The binder covers a patch of the ribosomal silencing factor RsfS, from Bacillota, made up of a β-sheet face, an adjoining helical segment and nearby loops. It is a helical minibinder of 94 residues that meets this surface with its first and third helices.

Target sequence: MSSKSIEMAHKIANWIEEKKGQNIQILDISELSTLADYFVLASGSSNTQVQSIADFIEEKSAEYKFSLLRKEGYQTGQWILLDYSEVIVHIFQQEEREFYKLEHLWQDAKNIEYPQV

Starting binder sequence: HPNDTPADRRHRRELARLKRAVKQAIRQIVKFLRGNPTIEEVKELLDILFDLKAQLEALLAAAKNPDIRRFIRKALNDVNKIRKGAKELLAELQ

In silico complex, binder last:
Amino acid sequence: MSSKSIEMAHKIANWIEEKKGQNIQILDISELSTLADYFVLASGSSNTQVQSIADFIEEKSAEYKFSLLRKEGYQTGQWILLDYSEVIVHIFQQEEREFYKLEHLWQDAKNIEYPQV
Amino acid sequence: HPNDTPADRRHRRELARLKRAVKQAIRQIVKFLRGNPTIEEVKELLDILFDLKAQLEALLAAAKNPDIRRFIRKALNDVNKIRKGAKELLAELQ
């Protein structure tokens, strides 16, 4: 468990906020799952905004030398997954009904408070 | 892990294999939630999860190292969550 992974999650959340992402959550799953330490969840108002948020995260994460292992769903912009290993980012189009199903699977996770603008 | 016994090393290897399978199952349920799986695809995932759960429970019964046991419980928590999600998805498809 690394303080670098929570720092990464906070930076990603802030970048999402810069791009006007909504419903931003950081879920601590480090003691609940073998998958990652944190989920970063957010939504965009359109498929195009979801793609724009993902593009910004990739640009900024490259500047910080965060290694992107896998990107899924970019082409449609309905549900984009960015896998940074210890942090996994999920960005949903606001009307995507499956967002709540993912959130419910880890509803026992602790939300991490982060500064808001 | 300099203090590992030979049994600990064996258990860590088995755990690593099971962790990879659990990660694949998580990716599969997420893929199903994003798409339109068939009933048979969801049933196949449930069969895989049943087998993973049995193997993880057997490993937990054998392992004595507390760090190894903690990680097995995390993997079991993943399996139980995915099973619940897959069963709910199956009910929706039927």
């Amino acid at each position: 468990m690394s303080s670098k992974s929570i720092e990464m999650a906070h930076k990603i959340a802030n970048w999402i906020e810069e791009k006007k992402g909504q419903n931003i959550q950081i879920l601590d799953i480090s003691e609940l799952s073998t998958l990652a330490d944190y989920f970063v969840l957010a939504s965009g108002s359109s498929n195009t905004q979801v793609q724009s948020i993902a593009d910004f995260i990739e640009e900024k994460s490259a500047e910080y030398k965060f290694s992107l292992l896998r990107k899924e769903g970019y082409q449609t912009g309905q549900w984009i997954l960015l896998d940074y290993s210890e942090v996994i980012v999920h960005i949903f189009q606001q009307e995507e009904r499956e967002f709540y199903k993912l959130e419910h699977l880890w509803q026992d996770a602790k939300n991490i408070e982060y500064p808001q603008v | 892990h300099p203090n590992d016994t030979p049994a600990d090393r064996r258990h860590r290897r088995e755990l690593a294999r099971l962790k990879r399978a659990v990660k694949q199952a998580i990716r599969q349920i997420v893929k199903f939630l994003r798409g339109n799986p068939t009933i048979e695809e969801v049933k196949e995932l449930l069969d895989i999860l049943f087998d993973l759960k049995a193997q993880l429970e057997a490993l937990l019964a054998a392992a004595k190292n507390p760090d190894i046991r903690r990680f097995i419980r995390k993997a079991l928590n993943d399996v139980n969550k995915i099973r619940k999600g897959a069963k709910e998805l199956l009910a929706e498809l039927q």

Every structure and every verdict on binding here is computed rather than measured.

The first candidate is F71->E, in helix 3, where the binder's phenylalanine only grazes target T34. The predicted outlook for binding is neutral, and the starting design is kept. Glutamate makes the same glancing contact, suggesting that little depends on this side chain.

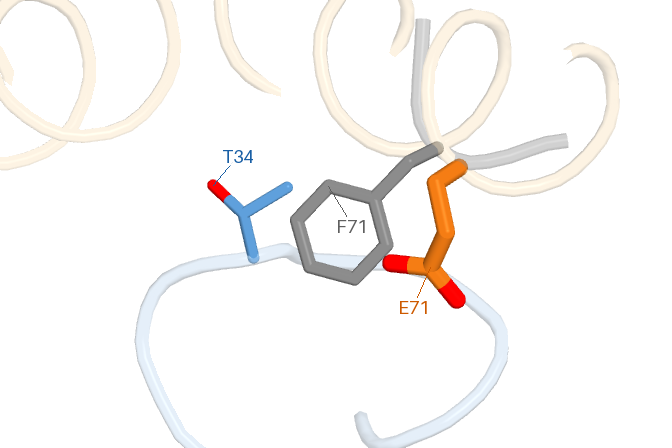
F71->E beside target T34, with the old side chain in gray, the new one in orange and the target in blue. These views use one predicted model apiece and draw its polar contacts as dashes; a bond that most other predictions lack is treated as absent in the text.

R70->K/K74->N alters two more helix 3 residues: binder R70 forms a salt bridge with target E31, and K74 hydrogen-bonds to the backbone of target S30. Once the pair is introduced, the binder is predicted to become weaker, and the candidate is dropped. No reliable bound arrangement emerges. The shorter side chains may fail to reach the target loop, but there are no contacts to confirm it.

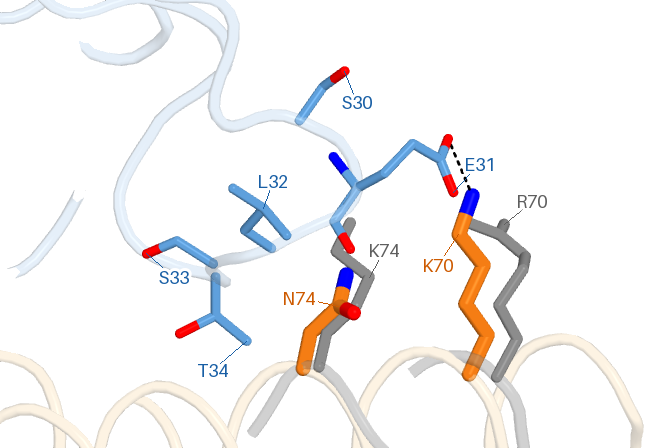
R70->K/K74->N beside the target loop from S30 to T34.

In N77->W/K81->F, aromatic rings replace polar groups on helix 3. N77 hydrogen-bonds to the backbone of target L32, while K81 engages the target's L105 backbone, W106 ring and D108 charge. Set against the starting design, the variant has inferior predicted binding. Its placement is uncertain, although the loss of polar anchors is a plausible cause.

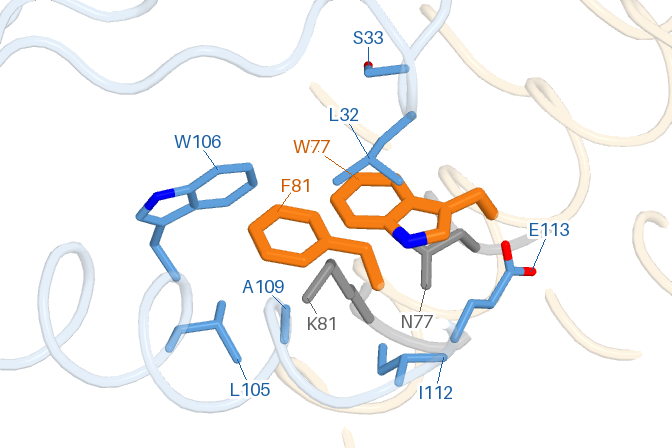
N77->W/K81->F with target L32, S33, L105 and W106.

R34->D/D78->T involves both helices. On helix 1, R34 lies against target W79 and pairs with target E72; on helix 3, D78 hydrogen-bonds to target S33 and T34. For binding to RsfS, the prediction is unfavorable, so the starting design stays. The complex cannot be modelled with confidence. Aspartate might repel E72, or threonine might fit the loop poorly.

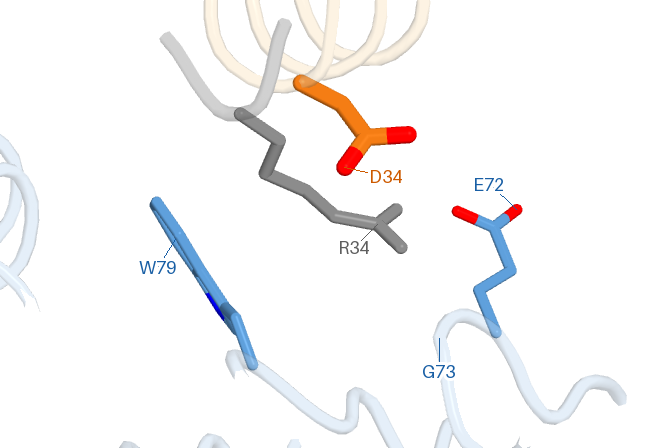
R34->D, laid onto the earlier design's pose, with target E72, G73 and W79.

I26->Y/R34->V replaces the same arginine along with I26, a helix 1 residue resting on target L35. When these substitutions enter the starting design, predicted binding improves greatly, making this the best design so far. Y26 keeps L35, reaches target F39 and L102, and hydrogen-bonds to target H90, whereas V34 retains target W79 without the salt bridge. Tyrosine seems well suited to a hydrophobic pocket containing a polar partner, though this candidate does not separate the two substitutions.

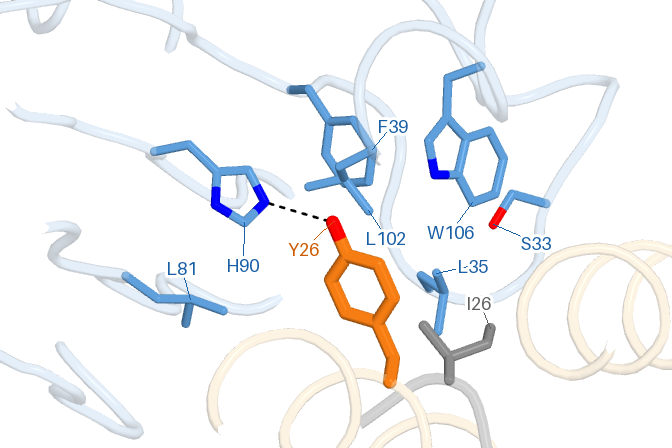
I26->Y among target L35, F39, H90 and L102.

On this background comes A75->Y/K81->W. Binder A75, in helix 3, scarcely meets target T34, and K81 holds target L105, W106 and D108. Were the binder to take on both, the expected result would be a large loss of binding, so neither is kept. Y75 settles against T34 and W81 against L105, but this packing probably cannot replace the lysine's hydrogen bond and salt bridge.

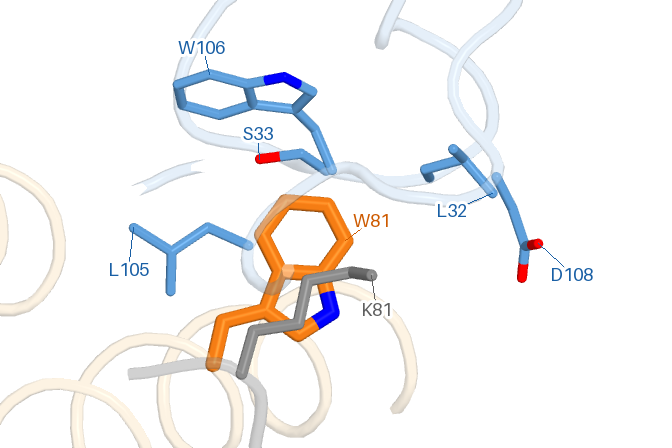
K81->W with target L105, W106 and D108.

R27->F changes a helix 1 arginine that touches target L81 and pairs with target D83, close to the positive charge of target R70. The predicted binding outlook is positive, and F27 is carried forward. The ring lies against all three of these residues. It likely preserves the packing while removing charge repulsion, at the price of a salt bridge.

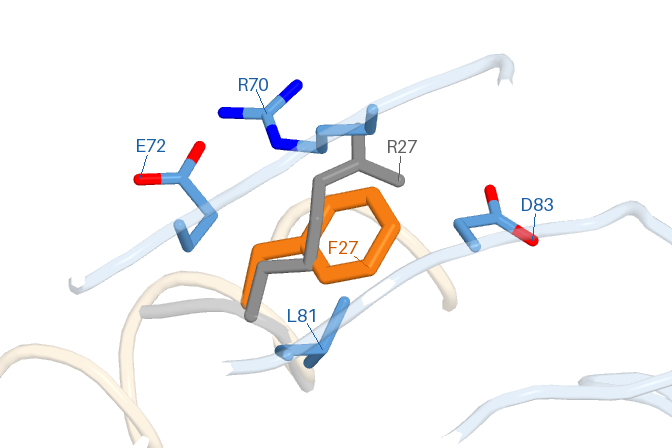
R27->F with target R70, L81 and D83.

F27->R/F71->E takes that ring off target R70, L81 and D83 and also changes the residue grazing target T34. Once both are introduced, the binder is predicted to be neither tighter nor weaker, and the best design so far stands. R27 recovers both its salt bridge and its like-charged neighbor. The contacts do not explain why the reversal costs nothing here, which leaves some doubt about the size of phenylalanine's advantage.

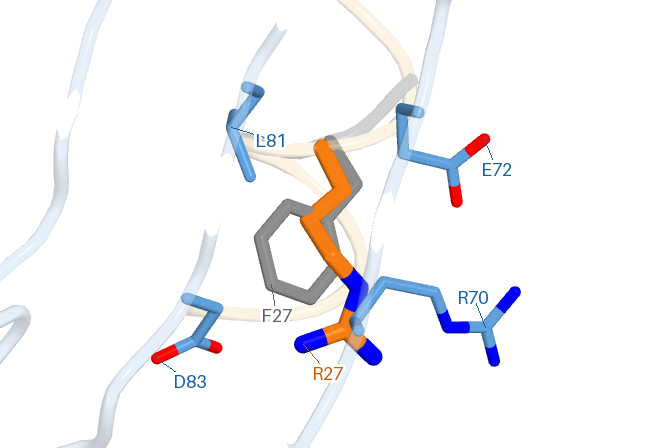
F27->R with target R70, L81 and D83.

In Y26->T/L33->K, the old tyrosine contacts target L35, F39, H90 and L102, and the leucine, further along helix 1, contacts target W79 and E98. Set against the best design so far, the variant is far inferior in predicted binding and is discarded. T26 reaches only L35, and K33 only W79. An underfilled pocket is a likely cause, though the new charge may contribute.

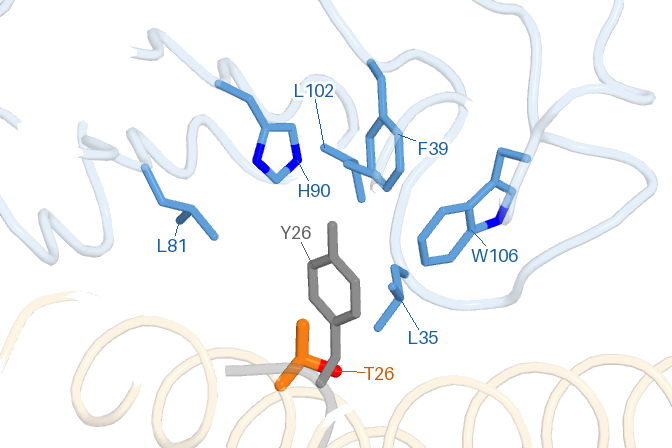
Y26->T with target L35, F39, H90 and L102.

V34->R/F71->E replaces the valine resting on target W79 and the phenylalanine skimming target T34. The computed effect on binding is favorable, and both substitutions join the best design so far. R34 restores the salt bridge to target E72 while still covering W79, and binder L33 shifts toward target K101 and L102. E71 remains peripheral and was neutral alone, so arginine is the likelier contributor.

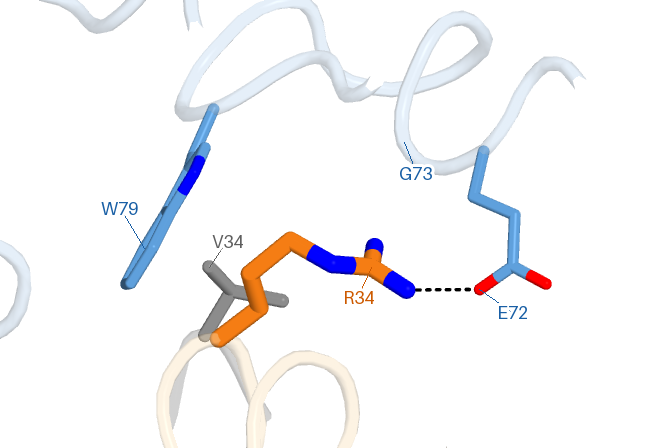
V34->R with target E72, G73 and W79.

Y26->Q changes only the tyrosine, which now lies among target L35, F39, I88, L102 and W106 and hydrogen-bonds to target H90. When it is introduced, predicted binding declines steeply, so Y26 stays. Glutamine touches just L35, and neighboring binder residues K23 and Q24 lose hydrogen bonds to the target. This single substitution shows the importance of Y26, whose ring probably both fills the pocket and steadies helix 1 against the sheet.

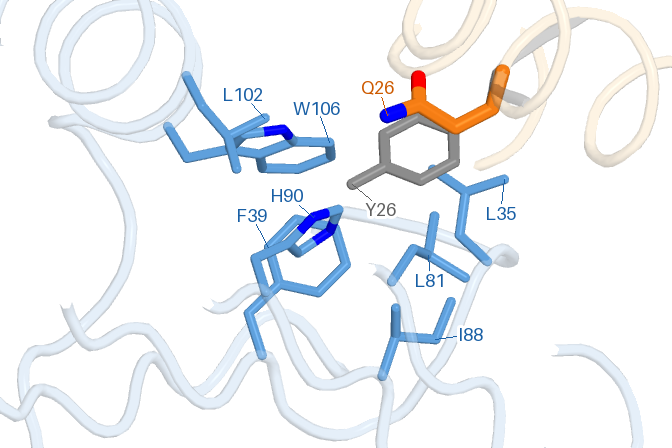
Y26->Q among target L35, F39, I88, H90, L102 and W106.

F27->D/L33->Y exchanges the ring on target R70, L81 and D83 and the leucine on target W79, K101 and L102. Were the binder to adopt the pair, a loss of binding would be expected, and it is set aside. D27 forms a salt bridge with target R70 but leaves L81, while Y33 adds target E98. Binder Y26 also loses part of its packing, so the new contacts may come at the expense of more useful hydrophobic ones.

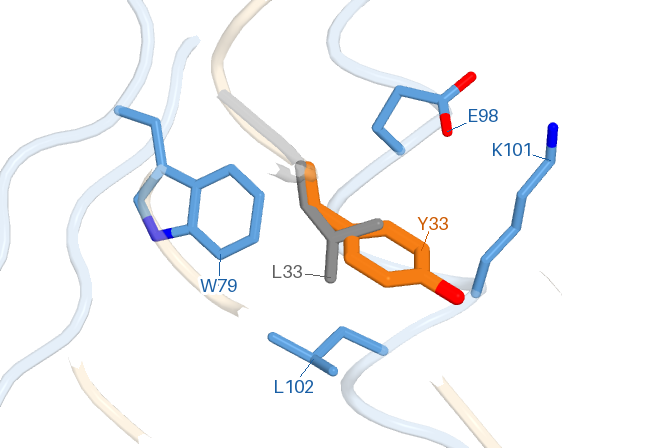
L33->Y with target W79, E98, K101 and L102.

K23->V replaces a helix 1 lysine that lies along target L35, hydrogen-bonds to its backbone and pairs with target D83. The modelled effect on binding is unfavorable, and lysine is retained. Valine still touches L35 but makes neither polar interaction, suggesting that the position needs a charged tip as well as a hydrocarbon stem.

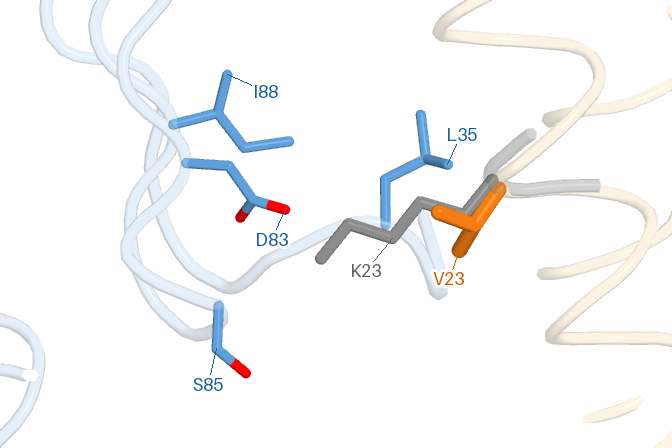
K23->V with target L35 and D83.

V30->A/R34->G shortens two helix 1 side chains. V30 nestles among target W79, L81, H90 and L102, and R34 spans target E72 and W79. With both changes the predicted outlook is negative, and neither is kept. A30 and G34 hardly reach the target. Lost packing, the missing salt bridge and glycine's low helix propensity could each play a part.

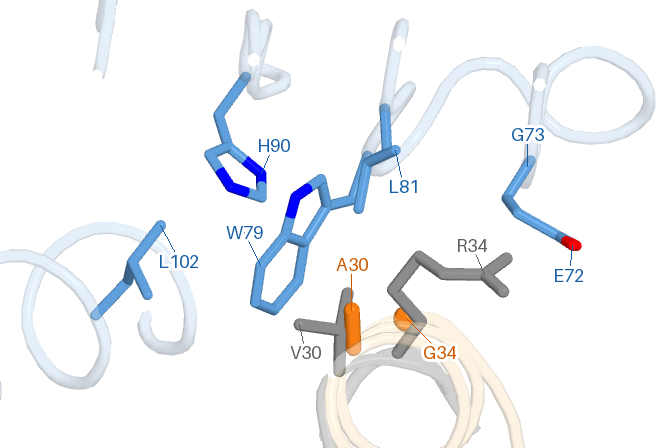
V30->A/R34->G with target E72, W79, L81, H90 and L102.

K19->Y/F27->V alters a helix 1 lysine touching target T34 and the ring covering target R70, L81 and D83. Once these are introduced, the binder is expected to be weaker, so the best design so far is unchanged. Y19 keeps T34, while V27 touches target R70 and E72 but no longer L81 or D83. Valine may be too small for this patch, though its effect is not isolated.

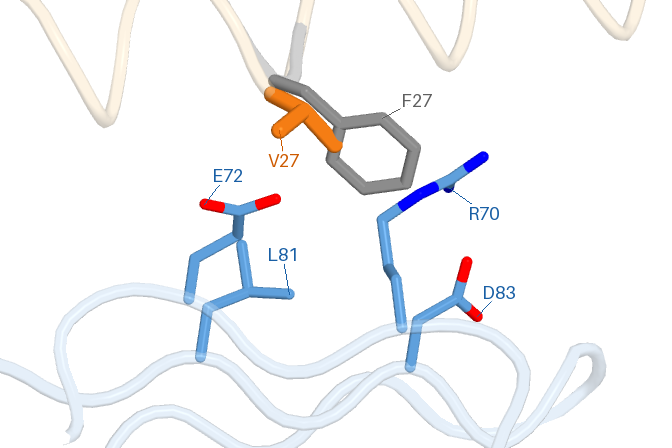
F27->V with target R70, E72, L81 and D83.

V22->F/K84->F places rings where V22, in helix 1, brushes target L35 and where K84, in helix 3, leans on target L105. Compared with the best design so far, this variant is predicted to be far inferior and is rejected. F22 gains packing against L35, but F84 finds no lasting partner. Binder Y26 loses target F39 and I88, and binder K23 loses its backbone hydrogen bond, so the added bulk may displace its neighbors.

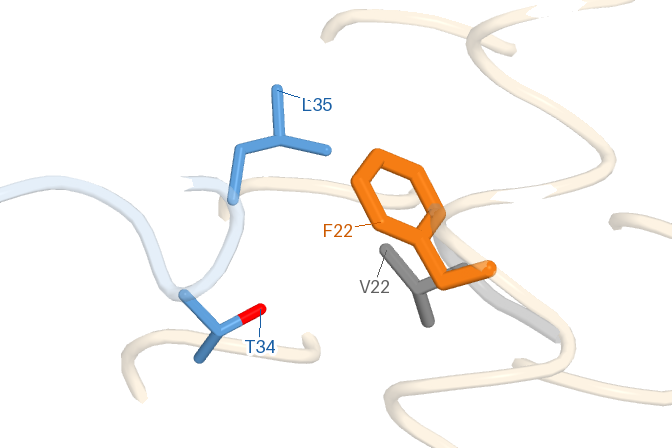
V22->F with target T34 and L35.

N36->T/F50->Y changes a binder loop residue and a helix 2 residue, neither in sustained contact with RsfS. No effect on binding is predicted, and the pair is not carried forward. The new side chains also stay off the target, which probably accounts for the result.

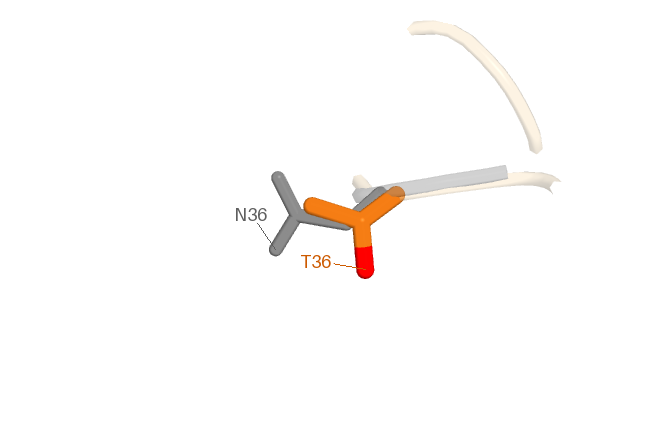
N36->T, with no target residue near enough to be drawn.

K23->Y/F27->E replaces the lysine linking target L35 and D83 and the ring over target R70, L81 and D83. When the pair enters the best design so far, predicted binding declines sharply, and it is dropped. Y23 keeps L35 and trades the salt bridge to D83 for a hydrogen bond. E27 pairs with target R70 but loses L81. As with aspartate, matching the target's charge seems insufficient to offset what the candidate gives up.

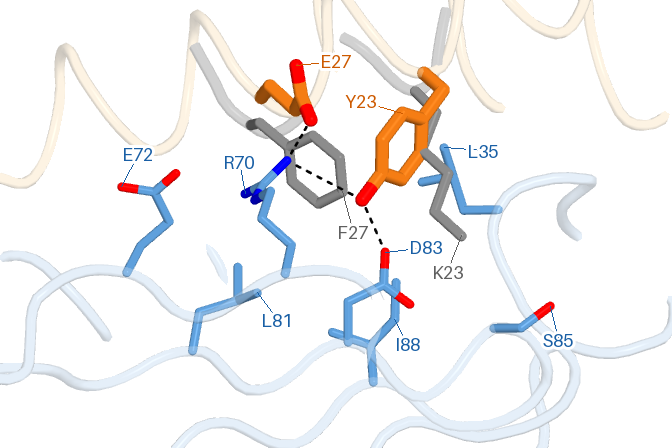
K23->Y/F27->E with target L35, R70, L81 and D83.

R34->E reverses the charge of the residue that covers target W79 and pairs with target E72. Were the binder to take it on, the predicted result would be weaker binding, so arginine remains. E34 keeps W79 and finds a hydrogen bond to target T76, which apparently does not make up for the salt bridge.

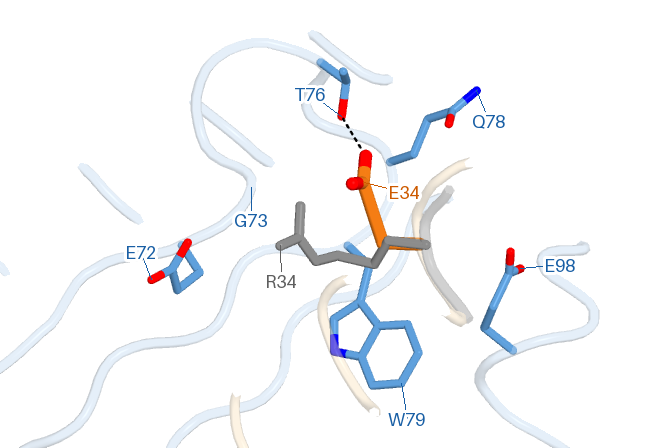
R34->E with target E72, T76 and W79.

The best design overall differs from the start by I26->Y/R27->F/F71->E, with position 34 back at its original arginine. Its predicted binding is far better than that of the starting design, and its interface is modelled with confidence.

Final binder sequence: HPNDTPADRRHRRELARLKRAVKQAYFQIVKFLRGNPTIEEVKELLDILFDLKAQLEALLAAAKNPDIRREIRKALNDVNKIRKGAKELLAELQ

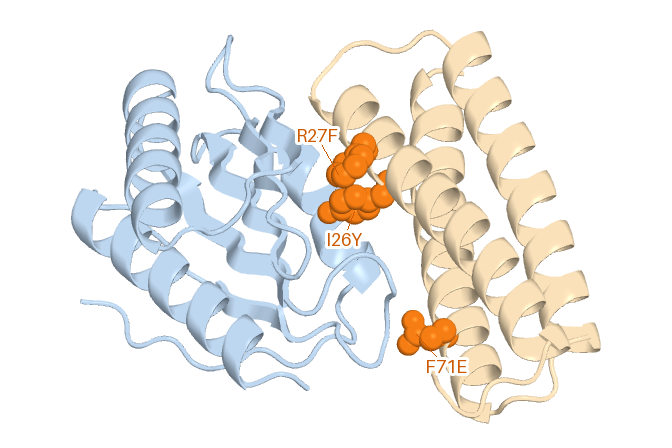
The whole final complex, with the target in pale blue, the binder in pale orange and the side chains that differ from the start as orange spheres.

Against RsfS, the predictions favor a hydrophobic center on binder helix 1. The clearest preference is for tyrosine at 26, filling the pocket around target L35, F39 and L102 and hydrogen-bonding to target H90. Phenylalanine at 27 is favored less firmly, and the support for aliphatic V30 and L33 comes from paired substitutions. Long, positive side chains flank this center, with K23 reaching target D83 and R34 reaching target E72.

On helix 3, paired substitutions suggest keeping the polar residues that hold the target's loops and helical segment, notably K74, N77, D78 and K81. Binder positions 36, 50 and 71 appear tolerant of the changes tried. The predictions argue against shrinking the central side chains, placing acids at 27 or 34, and exchanging polar anchors for aromatic rings.